# A minibinder against flavin reductase

An arginine on a target loop was the most distinctive residue of this site: three helix side chains of the starting binder gathered around it, while a binder strand paired with its backbone. It belonged to flavin reductase (NADH) from Kitasatospora aureofaciens. All the structures and effects we will discuss came from computation, not experiment.

Target sequence: MPPEPLSLPLDLAPGLVDGDTFLSIMGALPTGVTVVTTLGPDGEPYGLTCSAACSVSKAPPLLLVCINRDSRVLKALLERGEFAVNVLRGGGESTSARFAAPVDDRFRDVRWEPGSAGGVPVMSADVVAHAECRVAAALDAGDHTIVIGAVVAGGPRPEVPSPLMYWRRSYARWPVEEDPRTAALTLAAEG

Starting minibinder, 93 residues: MSKEKFKVDLEEIKEDLKLPYPLELSDDDIQQILDKIDEQVNKYNNGEIKEEEVKDGALEKEVELESGKKYNIIIIFDDEGNADVRVYKAYPD

A model of the two together, with the target as the first chain:
């Protein structure tokens, strides 16, 4: 039986900022980009783009993801009790948009394989790393659910050069060292 | 039969695009990108975009600016009636 989310007893006191102010604050925080994946009851793949993921603990190995309470992916994830976090690479911008769009079949033309621990979808392309998780706890917090996952498998992808970054409607790739040929030309011009 | 028209906040996008990073756009570059976004959202709202171009709820376009710089625009037509826009540099292969 999947764990039932706990609920925070939230009372929205008059001292809280409004939603626009809150979004302005959070918009100033650059993030990586992940796709959280799981399986539905008929073995169908589910997934959504998520920028609200972070490390919780090293020992034991825990992470969290925050997912909108109305998400069908959240419902599938909690019923399954298992999910994966797929950390996107630079060049994964279209993948990020696909899993953020409100469509029925986000996995059309998406390459994935069953995860080694529980068979949840692990994306084959556009990732720098993935984590396969079992749900350890869930907490309803306002309009999102915080899901804590115990990491049971995964790792970095060799030969993937840089992660995808997101900030204020812009994607960027982690800065790449200057091309040695360009750097030589720059030094010659200065000299 | 008529569908709700999608809204895009061009002023908010303009303010984000004025940030010096990561896109490094001039004011003129910004206006060209905004014009392209507005054009595409209007075409979408008027039924002028083929359904195959908006697979999975998103429209992706490359824009070559008059400066010669190239950017990619992704427009996500969400389930709240908004055109959510994302922009990034076009990277060579």
């Amino acid at each position: 039986m999947p764990p039932e989310p706990l609920s925070l007893p939230l009372d929205l006191a008059p001292g809280l900022v409004d939603g626009d102010t809150f979004l302005s604050i959070m918009g100033a925080l650059p993030t990586g980009v992940t796709v959280v994946t799981t399986l539905g009851p008929d073995g169908e793949p589910y997934g959504l783009t998520c920028s609200a993921a972070c490390s919780v603990s090293k020992a034991p190995p825990l992470l969290l993801v925050c997912i909108n309470r109305d998400s069908r992916v959240l419902k599938a994830l909690l019923e399954r009790g298992e999910f994966a976090v797929n950390v996107l690479r630079g060049g994964g911008e279209s993948t990020s948009a696909r899993f953020a769009a409100p469509v029925d079949d986000r996995f059309r033309d998406v390459r994935w394989e069953p995860g080694s621990a529980g068979g949840v979808p692990v994306m084959s392309a556009d990732v720098v790393a993935h984590a396969e998780c079992r749900v350890a706890a869930a907490l309803d917090a306002g309009d999102h659910t915080i899901v804590i996952g115990a990491v049971v498998a995964g790792g970095p992808r060799p030969e993937v050069p840089s992660p995808l970054m997101y900030w204020r409607r812009s994607y960027a790739r982690w800065p790449v060292e200057e091309d040695p040929r360009t750097a030589a030309l720059t030094l010659a011009a200065e000299g | 039969m008529s569908k709700e028209k999608f809204k895009v906040d061009l002023e908010e996008i303009k303010e984000d695009l004025k940030l010096p990073y990561p896109l490094e756009l001039s004011d003129d570059d910004i206006q060209q990108i905004l014009d392209k976004i507005d054009e595409q959202v209007n075409k979408y709202n008027n039924g002028e975009i083929k359904e195959e171009e908006v697979k999975d709820g998103a429209l992706e376009k490359e824009v070559e600016l008059e400066s010669g710089k190239k950017y990619n625009i992704i427009i996500i037509f969400d389930d709240e009636g908004n055109a959510d826009v994302r922009v990034y540099k076009a990277y060579p292969d």

That arginine was Arg169. The binder's first helix lay against it and its neighbours Trp167 and Arg168. The binder's strands covered target Tyr171 and the helix bearing Glu93 and Ala97. Each candidate was compared with the best design up to that point, which I will call the reference.

## The third strand and the first helix

The binder was first altered by Arg86Pro, and its predicted grip stayed about as it was. On the third strand, arginine had rested against target Tyr166 and Tyr171, hydrogen-bonding to the latter. Proline kept only the packing against Tyr171. New contacts from binder Tyr21 to target Trp167 and Arg168 may have compensated. The reference stood.

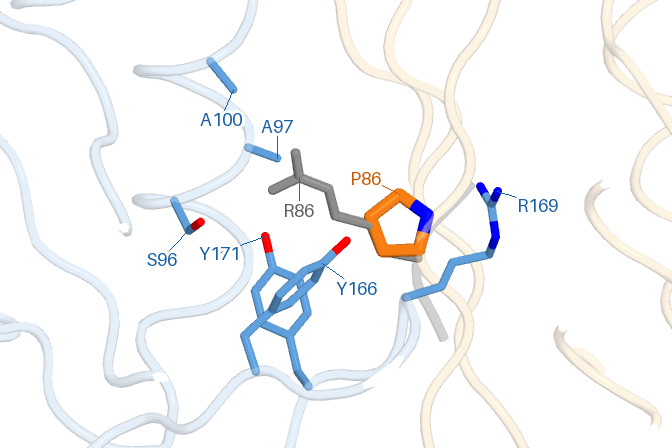
Arg86Pro near target Tyr166 and Tyr171, with the old side chain gray, the new one orange and target residues blue. Dashes in these pictures mark polar contacts in a single prediction; some don't hold up in repeat predictions, and the text doesn't count them.

Modelled binding strength for the Leu19Trp candidate seemed level with the reference. This helix position met target Trp167 and Arg168 with either side chain, so the larger ring found no new partner. Leucine stayed.

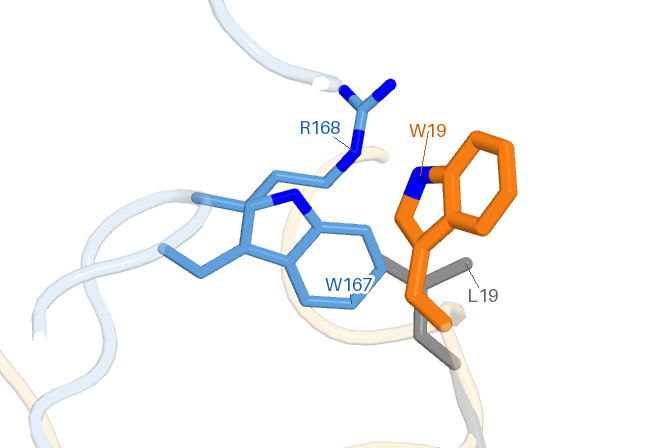
Leu19Trp beside target Trp167 and Arg168.

Tyr88Trp had essentially no effect on predicted binding and was not kept. Both aromatic rings lay against target Glu93 and Tyr171, suggesting that either suited this spot on the third strand.

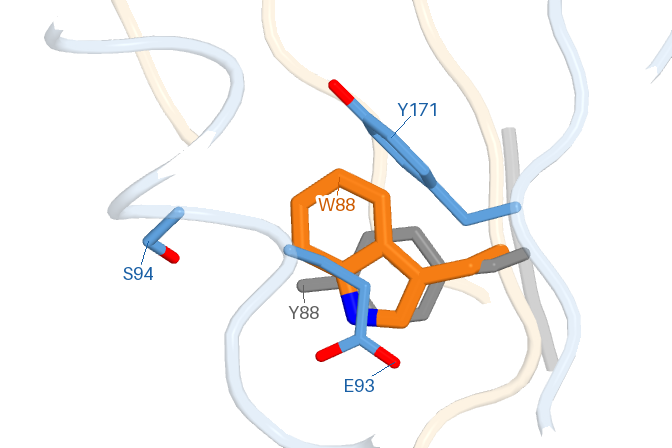
Tyr88Trp with target Glu93, Ser94 and Tyr171.

## The strands and a nearby loop

For Phe77Tyr, the computed interface came out better, and this candidate became the reference. Either ring on the second strand only grazed target Pro102. Elsewhere, binder Lys55 gained packing and a backbone hydrogen bond with target Asp104, and binder Leu59 met target Ala97. Binder Asp56 lost its salt bridge to target Arg98, and binder Asp79 left Pro102. The added hydroxyl probably helped indirectly, by changing how the binder sat.

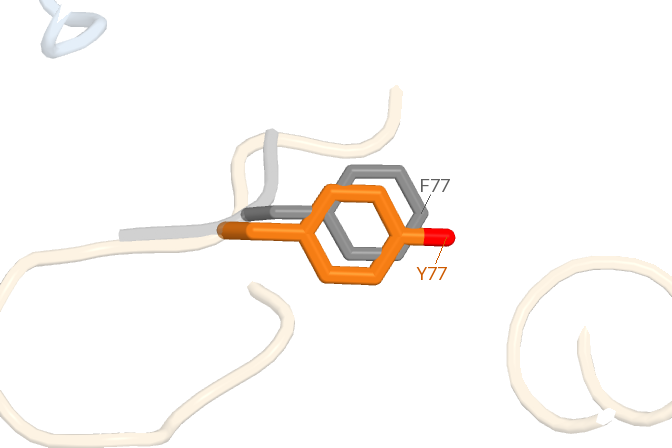
Phe77Tyr, with no target residue near enough to draw.

The binder was next altered by Val85Asp, and its predicted grip loosened drastically. Valine, on the third strand, had only brushed target Arg169. The candidate could not be placed reliably, leaving no new contacts to interpret. Perhaps a charge in place of a hydrophobic, strand-favoring residue disturbed the fold. Valine stayed.

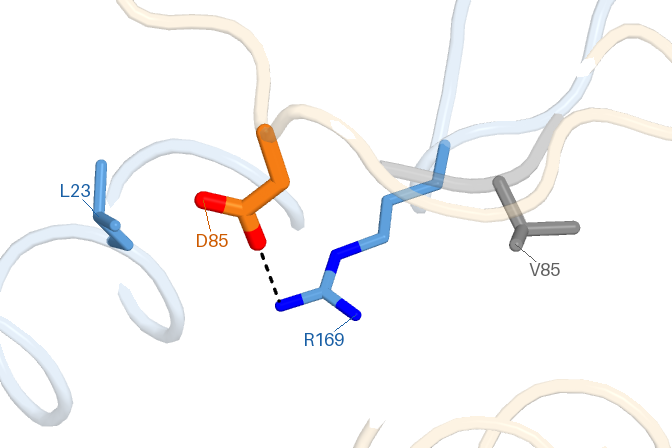
Val85Asp near target Leu23 and Arg169, with the old binder laid onto the new pose.

Predicted binding for Lys55Gly seemed weaker than for the reference, so lysine remained. In this loop, lysine had lain against target Asp104 and bonded to it backbone to backbone, whereas glycine held no lasting contact. Glycine can make the same hydrogen bond, but its flexibility may have unsettled the loop.

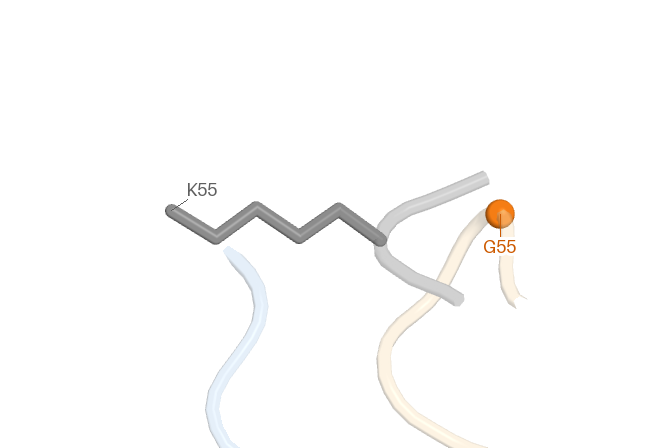
Lys55Gly, with the old binder laid onto the new pose and no target residue near enough to draw.

## The helix against the arginine loop

Glu12Trp weakened modelled binding and was dropped. The helix glutamate had formed a salt bridge with target Arg169. Tryptophan still touched that arginine and also reached the target's Leu23, but the extra surface apparently could not make up for the charge pair.

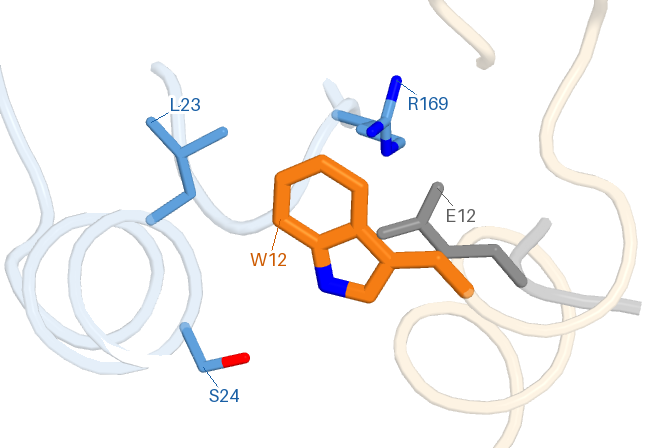
Glu12Trp among target Leu23, Ser24 and Arg169.

With Leu19Ile and Pro20Ala together, the computed interface was better, and both replacements entered the reference. Isoleucine kept leucine's contacts with target Trp167 and Arg168. Alanine lightly touched those two and Ser170, where proline had had no stable partner. Binder Tyr21 took over contact with target Ser170 from binder Pro22 and Leu23, and binder Asp56 regained its bridge to target Arg98. Removing proline may have eased the end of the helix, but neither replacement could be credited alone.

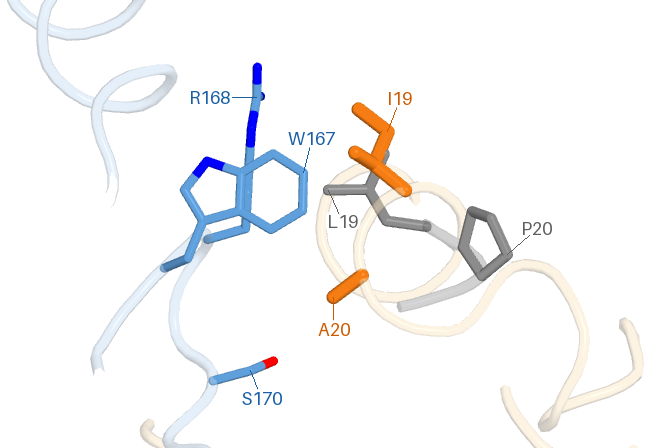
Leu19Ile and Pro20Ala with target Trp167, Arg168 and Ser170.

## The tyrosine patch and the loop after the helix

The new reference was then altered by Arg86Pro, and its expected grip loosened sharply. Arginine had still engaged target Tyr166 and Tyr171, while the proline candidate gave no trustworthy arrangement and was discarded. Proline lacks a backbone NH and fits strands poorly, yet the starting design had tolerated it. Its cost therefore seemed to depend on the surrounding sequence.

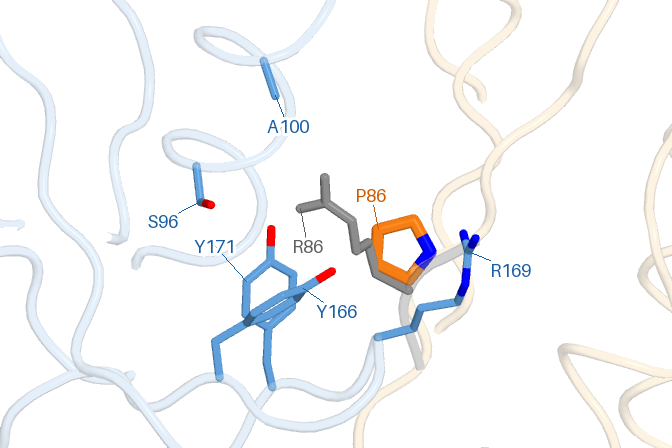
Arg86Pro with target Tyr166, Arg169 and Tyr171.

Computed binding strength for Pro22Ala seemed slightly higher, and the replacement was carried forward. Neither residue in this loop made a persistent target contact, so the contacts did not explain the small gain.

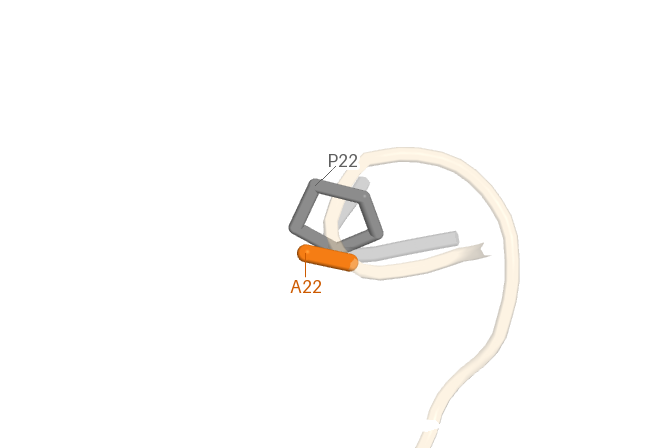
Pro22Ala, with no target residue within drawing distance.

## Salt bridges and the face over the target helix

Asp56Val with Ile76Met left predicted binding about the same, and neither was kept. In the loop, aspartate had bridged to target Arg98 and Arg108 and touched Val103, whereas valine simply packed against Arg98 and Val103. On the second strand, methionine kept isoleucine's contact with target Ala97 but lost Ala101. The replacements might each have been neutral, or might have offset one another.

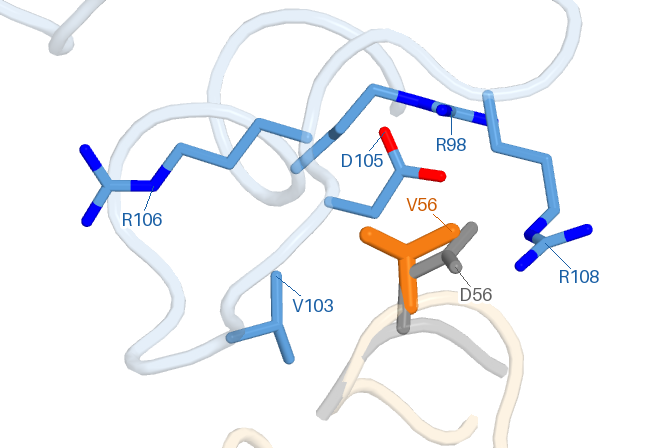
Asp56Val with target Arg98, Val103 and Arg108.

For Asp16Glu, the computed interface was probably worse than the reference's, and aspartate stayed. From the helix, it had formed salt bridges with both target Arg168 and Arg169. Glutamate touched both but bridged only to Arg168, while binder Asp84 paired with Arg169. The shorter acid may have fitted better between the two arginines.

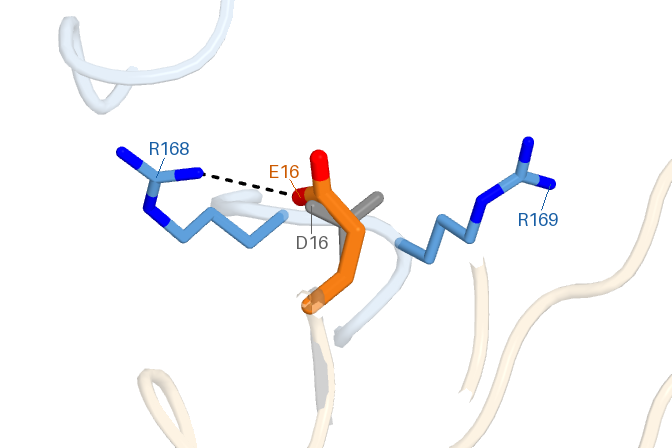
Asp16Glu beside target Arg168 and Arg169.

The binder was altered by Ile74Leu, and its modelled grip loosened. Isoleucine, on the second strand, had rested on target Ala97, and leucine reached Glu93 and Tyr171 as well. However, binder Asp56 lost its bridge to target Arg108. That loss, or isoleucine's greater preference for strands, may have outweighed the wider contact. The reference was unchanged.

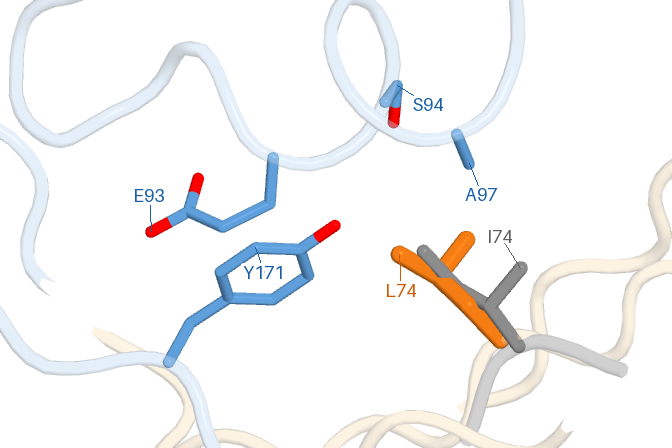
Ile74Leu with target Glu93, Ala97 and Tyr171.

Predicted binding for Ala20Pro with Tyr77Phe, which restored two starting residues, seemed far weaker, and the pair was rejected. Proline gave up alanine's light touches on target Trp167, Arg168 and Ser170, while either ring at binder position 77 just skimmed target Pro102. Binder Arg86 also lost its hydrogen bond to target Tyr171. The result agreed with the earlier gain from tyrosine alone, but did not show how the two replacements shared the cost.

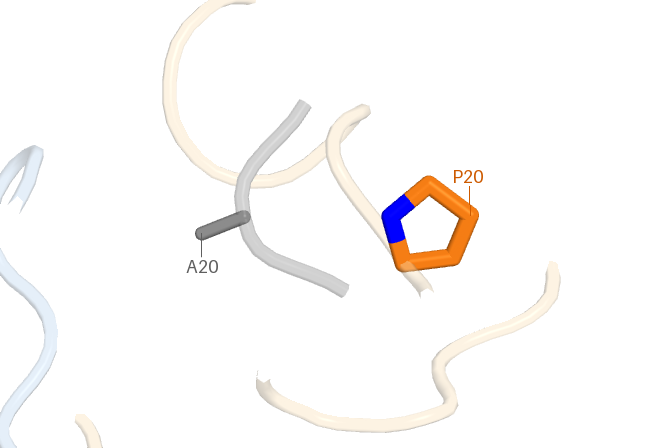
Ala20Pro, with the old binder laid onto the new pose and no target residue close enough to show.

## The whole interface

The best design was the one reached with Pro22Ala, which also carried Leu19Ile, Pro20Ala and Phe77Tyr. It was predicted to bind far better than the start, with moderate confidence in the modelled interface.

Final sequence: MSKEKFKVDLEEIKEDLKIAYALELSDDDIQQILDKIDEQVNKYNNGEIKEEEVKDGALEKEVELESGKKYNIIIIYDDEGNADVRVYKAYPD

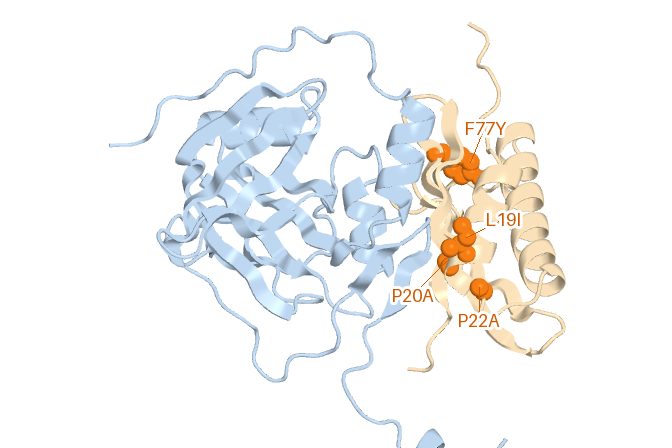
The final complex, with the target pale blue, the binder pale orange and side chains that differ from the start as orange spheres.

So what did this target want from a binder? The predictions favored acids facing target Arg168 and Arg169: glutamate at binder position 12 and probably the shorter aspartate at 16, with hydrophobic Ile19 alongside. Over target Ala97 they favored the binder's beta-branched Ile74, accompanied by Ile76. Target Tyr171 was held by binder Arg86, the backbone of Val87 and an aromatic ring at 88. Binder Asp56 paired with target Arg98 and Arg108, though one candidate did about as well without those bridges.

Binder positions with little direct contact mattered too. The predictions favored Tyr77, Ala20 in company with Ile19, and, slightly, Ala22. They argued against tryptophan at 12, glycine at 55, leucine at 74 and, most strongly, aspartate at 85, proline at 86 in the improved binder, and the joint return of Pro20 and Phe77.